Substitutions in a nanobody against a Streptomyces DUF4440 domain-containing protein

The starting design is a nanobody (VHH): QVQLVETGGGSVQAGDSLTLSCAASERSAFIYAVGWYRQVPGKEREPVAALRVYGGSTNYADSVEGRFTISRDNAKNTMYLRMSSLKPEDTAVYYCAAGIWLGMAGDKVYWGQGTQVTVSS

Its target is a DUF4440 domain-containing protein from Streptomyces: MSTIATTTDAAAVRALFEANSRAWGDTEAFAGTFTEDADYVTFFGGRMTGRHAIAEGHRGLFEGVLKGSRLYAEIEDLAFPAPGIALVHSRGAVLKGKRTRPSARALSVQTYVMTRGADGRWLIRVFQNTRHRPRVEAFSNWLAHRFGPRGK

The two are predicted to dock like this:
């Protein structure tokens, strides 16, 4: 039955989720939690294809504006729709400074497709981040807005 | 730190063309959207043109549509505003803005310092 997961599989998937979160800020460790051919889909619909592209897309961030930041992440749902395939839904945010909890406005939601390889190792095959910004209305057609003439 | 630098402003005659450029100081910055705004002294900054890098959609203020073109050179990480058929009412300080992707942290909008465009009749 494709929906029956072993206790070992669920533990491995949770361990991968935590390893990916803990690797935030370390480009090679972070990218290493993805498969070689993984798809990383951004909230604006951009797509980085492959582990190398994912590493390069984050390298400048981790060395610059996100230096010292940490990832808050929490699994909301975990399912195994087929053998060797896990579907994870989570909420998360990036924490800066000495913060240990995100504000509600900082939270976004994520979807992961994780796969178990022939060697038994679980890795992230697809990742998508969706920003939870209710009532972001006028500027989504124009520029990703936090700042227009009136700021917000 | 990412800084945007506008160049290409200056004084021209009505009917002339002018191209503004906007370069990011950080070449590795992941720009996903760009825009141009302008401000006349004593008035609020107003939108002029915007480009979504992914998908390629553009928007223009009614007052400039058909005369101005926003574009981007991915290789140089540089954004442009080509202004043609300039009018005295286009006189303003022009600001570029860029949406920079910050991974799961979301985004941040950065602004340039502005460049003056003056159009004489």

Numbering is sequential along each chain and follows no antibody scheme. In the binder's CDR3, Trp101 lies against target Tyr40, Thr42, Phe43, Phe44, Met48, His58 and Leu61. Binder Met104 sits in a pocket lined by target Trp24, Leu71, Gly92, Gln110 and Phe127, and binder Asp107 forms a salt bridge with target Arg131. CDR1 covers target Phe43 and Phe44, while binder Tyr37, Pro47 and Ala50 meet a target helix at Trp142.

All structures and changes in binding here come from a computational model that assesses predicted interfaces, and none is measured. Each variant is built on the best design so far.

1. How would a binder differing from the start only by Tyr54Asn + Asn59Gln compare in affinity? Its predicted affinity is comparable, and the starting design stays. In CDR2, position 54 trades packing against target Gly46 for a hydrogen bond to the target Gly45 backbone. The longer Gln59 rests against target Trp142 and Leu143, where asparagine only grazes Trp142. These changes may offset one another.

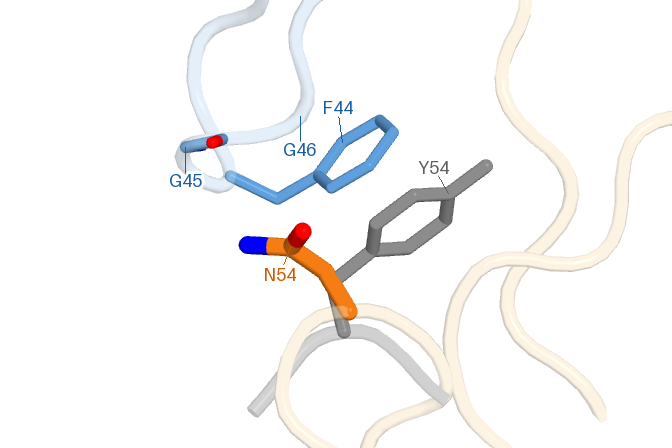
Tyr54Asn, with the old side chain in gray, the new one in orange and target Phe44, Gly45 and Gly46 in blue. The close-ups each come from a single predicted structure, whose polar contacts are dashed; the text counts only contacts that most of the models share.

2. What does Leu102Gly + Met104Phe do to binding? It greatly impairs predicted binding and is discarded. The variant has no reliable placement, so its contacts are unknown. Glycine removes a side chain that brushes target Leu61, Val65 and Leu66, and may loosen CDR3 just as the pocket has to accept a rigid ring.

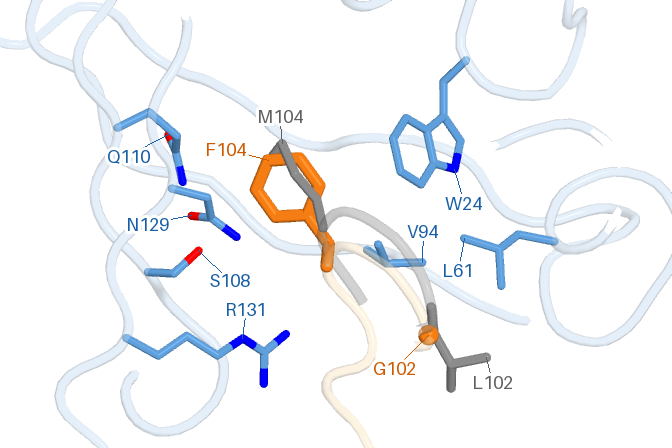
Leu102Gly + Met104Phe near target Trp24, Leu61, Val94 and Gln110.

3. Does Ala50Trp + Trp101Ile + Tyr110Ile hurt binding? Yes, predicted binding suffers badly, and no dependable pose emerges. Isoleucine probably cannot cover the broad patch under binder Trp101, and tryptophan at 50 may crowd target Trp142. Binder Tyr110 has no steady contact to lose.

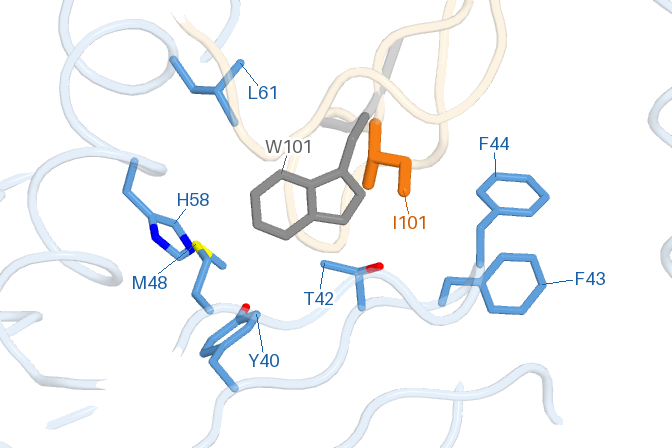
Trp101Ile among target Tyr40, Phe43, Phe44, His58 and Leu61.

4. Imagine a variant carrying Leu102Phe + Met104Phe + Asp107Ile: how would its affinity compare? It is predicted to be roughly unchanged, so nothing is kept. Binder Phe102 leans on target Val65 and Leu66. Binder Phe104 retains the pocket contacts and adds target Ala93, Val94 and a backbone hydrogen bond to Asn129. Binder Ile107 reaches target Val136 but forfeits the salt bridge, and binder Trp101 loses target Phe43, so gains and losses may cancel.

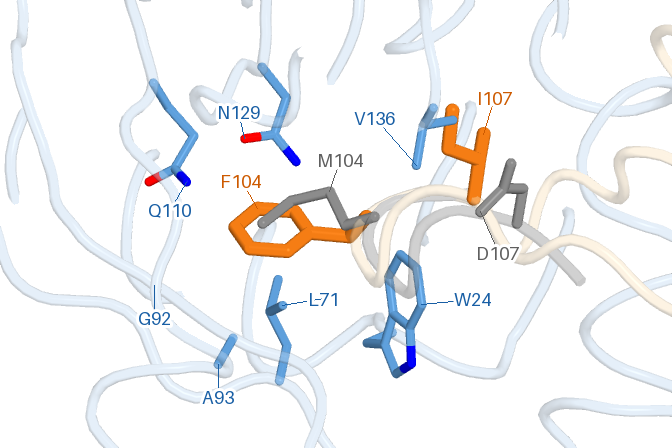
Met104Phe + Asp107Ile with target Trp24, Leu71, Ala93, Asn129 and Val136.

5. What effect does Ser28Ala + Gly35Tyr have? It leaves computed binding about the same and is not adopted. Either side chain at 28 only skims target Gly60. Binder Tyr35 meets target Trp142, where glycine has no steady contact, but the pose shifts and the added packing brings no net benefit.

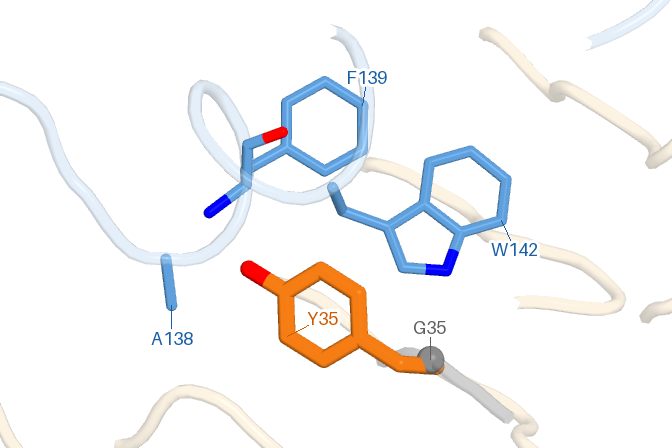
Gly35Tyr beside target Ala138, Phe139 and Trp142.

6. Does Ala50Lys + Gly99Pro harm binding? Yes, the predicted loss is large, and the binder's position becomes uncertain. Lysine puts a long, charged side chain where alanine fits against target Trp142. Binder Gly99 has no steady contact, but proline could distort the base of CDR3. Either may be responsible.

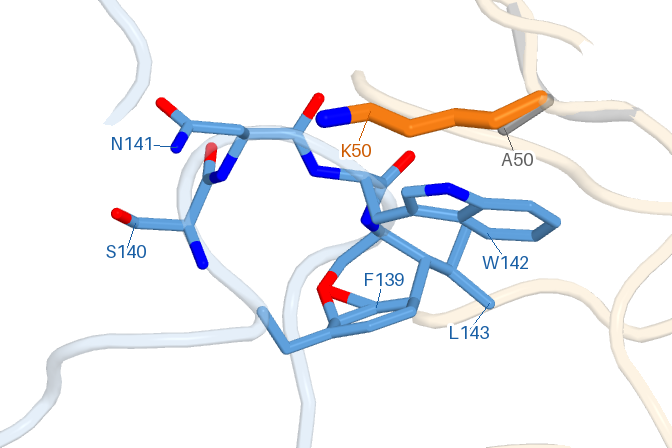
Ala50Lys laid onto the earlier design's pose, near target Phe139, Trp142 and Leu143.

7. How would affinity compare with Gly103Tyr + Met104His? It is predicted to be far lower, with no trustworthy pose. Binder Gly103 lies close to target Leu61 and may leave no room for a ring. Histidine is also more polar than methionine, plausibly a poor match for the largely hydrophobic pocket.

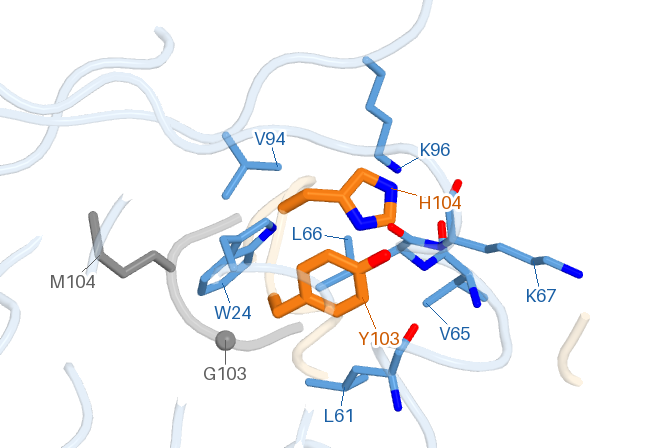
Gly103Tyr + Met104His laid onto the earlier design's pose, near target Trp24, Leu61, Leu66 and Val94.

8. What does Tyr32Asn + Gly99Phe + Leu102Ile do to binding? It impairs modelled binding and is dropped. Binder Asn32 keeps target Phe44 but loses Phe43. Binder Phe99 gains target Phe44 and Phe139, and binder Ile102 settles against target Leu61 and Val65. However, the pose shifts: binder Pro47 and Ala50 move from target Trp142 to Phe147, and binder Tyr54 leaves target Gly46. The displacement may cost more than the new packing provides.

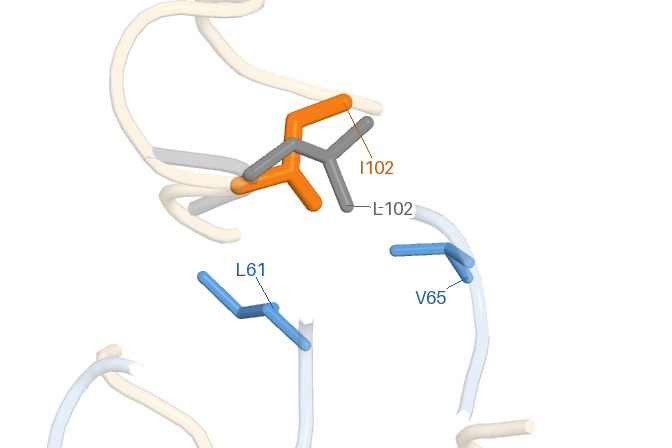
Leu102Ile beside target Leu61 and Val65.

9. Does Gly99Leu + Gly103Tyr + Asp107Val hurt binding? Yes, severely in the prediction, which cannot place the binder reliably. Two CDR3 glycines gain bulk, and valine cannot form the salt bridge to target Arg131. Gly103Tyr is shared with variant 7, which makes it a suspect without isolating it.

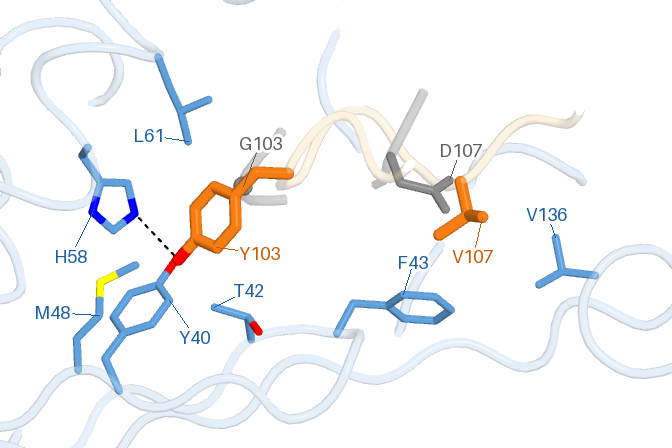
Gly103Tyr + Asp107Val with target Phe43, His58, Leu61 and Val136.

10. Suppose the binder differs only by Ala33Leu + Met104Phe: how would its affinity compare? Predicted affinity is far higher, and this becomes the best design so far. Where binder Ala33 merely grazes target Leu143, leucine packs against target Phe139 and Trp142. Binder Phe104 again adds target Ala93 and Val94, while binder Ala105 trades target Val94 for packing and a backbone hydrogen bond with Arg131. Better hydrophobic filling at both sites is a plausible reason, although variants 2 and 4 show that Phe104 does not guarantee a gain.

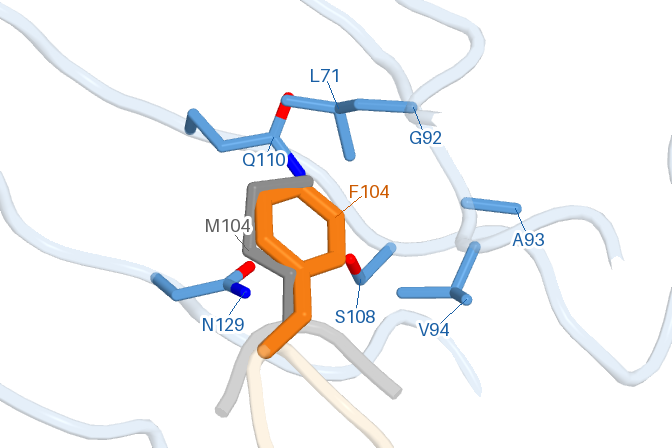
Met104Phe among target Leu71, Gly92, Ala93, Val94 and Gln110.

11. How does Gly35Met + Gly99Ala + Gly106Thr affect binding? It enhances predicted binding, and all three are carried forward. As the pose shifts, binder Met35 brings a flexible, nonpolar side chain to target Phe139, which may explain the gain. Binder Ala99 still lacks a steady contact, and binder Thr106 only brushes target Phe43, Val94 and Arg131, so their roles are unclear.

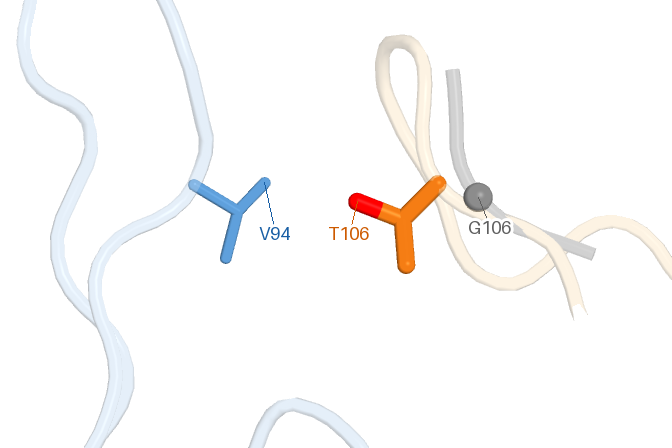
Gly106Thr beside target Val94.

12. Is Trp101Ile + Thr106Trp + Val109Ser harmful? Yes, computed binding falls sharply, leaving no credible pose. Position 101 again loses its broad ring, serine shrinks the side chain resting on target Arg135, and tryptophan may be too large for position 106.

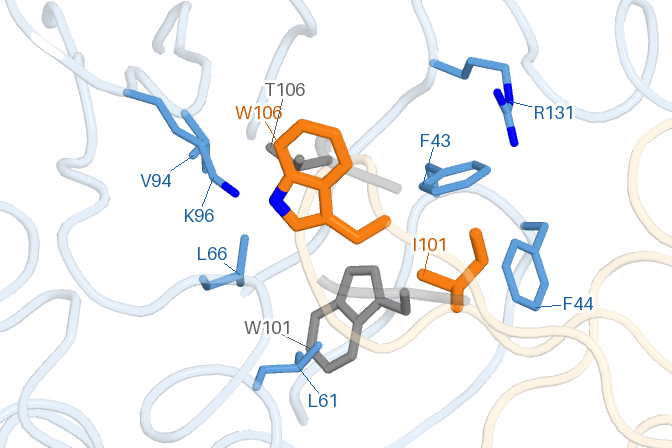
Trp101Ile + Thr106Trp with target Phe43, Phe44, Leu61, Val94 and Arg131.

13. How would a version with Ala50Gly + Gly103Arg compare? Its expected affinity is much lower, and its placement is unresolved. Binder Ala50 loses the methyl group that now touches target Phe139. Arginine at 103 brings bulk and charge close to the nonpolar target residues Trp24, Leu61, Leu66 and Val94, probably a poor fit.

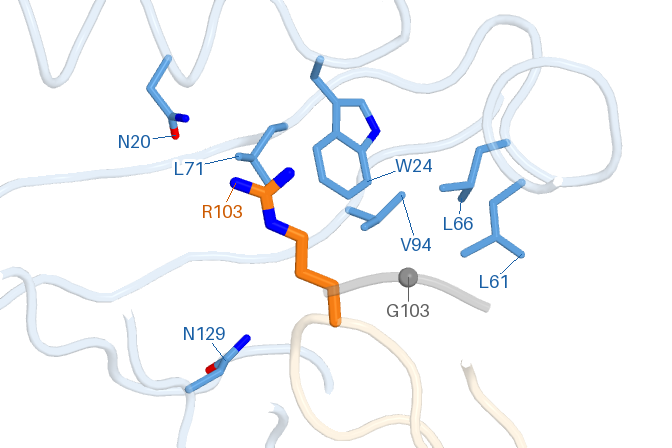
Gly103Arg laid onto the earlier design's pose, near target Trp24, Leu61, Leu66 and Val94.

14. What does Phe30Ile + Arg52Glu do to binding? It improves modelled binding, and both are kept. Binder Ile30 preserves the contact with target Phe44. Binder Glu52 lies against target Phe139, whereas arginine only skims target Val136 and Ser140. Elsewhere, binder Tyr32 gains a hydrogen bond to target Arg131, and binder Met35 and Asn59 reach target Ala138 and Trp142, respectively. The smaller side chains may let the binder sit more closely.

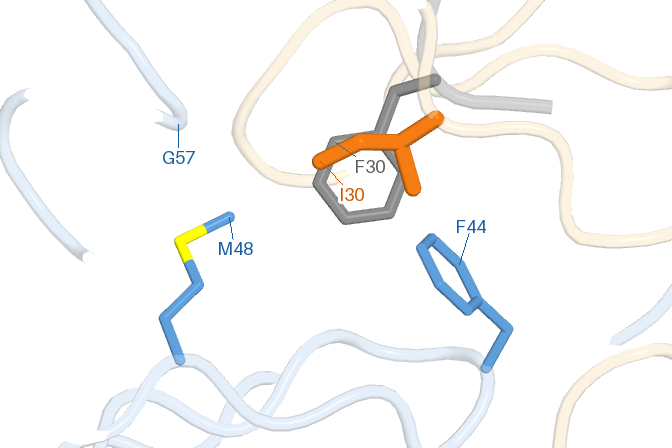
Phe30Ile near target Phe44, Met48 and Gly57.

15. Does Trp101Glu + Phe104Met hurt binding? Yes, predicted binding is far weaker, with no reliable pose, and the variant is discarded. Glutamate puts a charge on the mostly nonpolar patch around target Phe43 and Phe44. That is the likelier cause, since methionine at 104 is accommodated in the starting design.

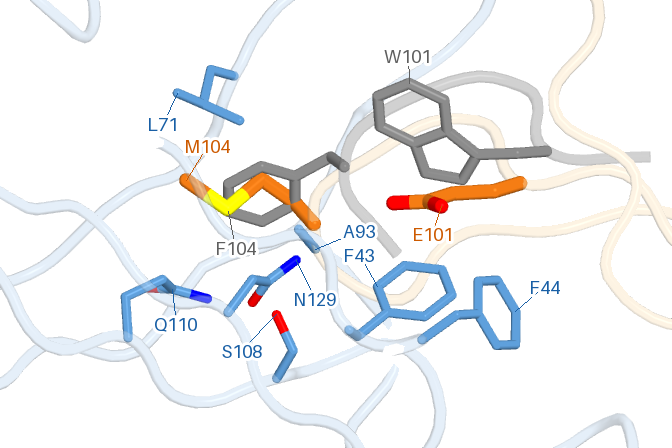
Trp101Glu + Phe104Met with target Phe43, Phe44, Leu71, Ala93 and Gln110.

The best design overall is variant 14, predicted to bind far better than the start through a confidently modelled interface. It carries Phe30Ile + Ala33Leu + Gly35Met + Arg52Glu + Gly99Ala + Met104Phe + Gly106Thr.

Its sequence is: QVQLVETGGGSVQAGDSLTLSCAASERSAIIYLVMWYRQVPGKEREPVAALEVYGGSTNYADSVEGRFTISRDNAKNTMYLRMSSLKPEDTAVYYCAAAIWLGFATDKVYWGQGTQVTVSS

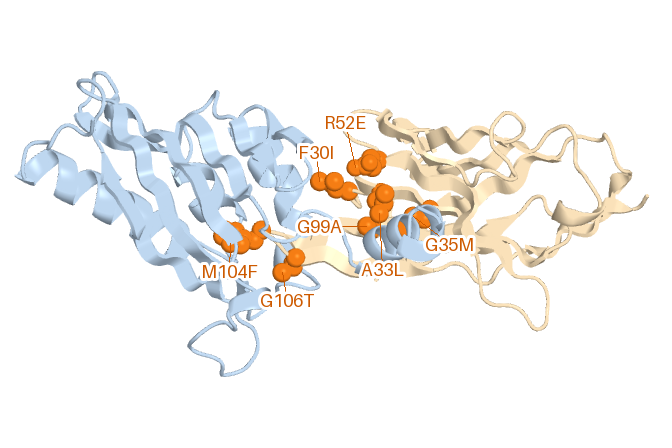
The final complex, with the target in pale blue, the binder in pale orange and the side chains that differ from the start as orange spheres.

For this target, the predictions favor two aromatic anchors in CDR3: Trp101 on the patch around target Phe43 and Phe44, and Phe104 in the pocket by target Trp24 and Phe127. They also favor nonpolar side chains at binder 33 and 35, which join Tyr37, Pro47, Ala50 and Glu52 against the target helix bearing Phe139 and Trp142. Polar contacts complete the interface: binder Tyr32, Asp107 and the Ala105 backbone engage target Arg131, while binder Asp62 and Glu65 pair with target Arg146.

Because the substitutions come in groups, advice on single positions is inferred. The predictions favor alanine at binder 50, a small residue at 99, a hydrophobic side chain at 102 and glycine at 103. They disfavor replacing Trp101, putting a polar ring at 104, and adding bulk or charge at 50 or 103.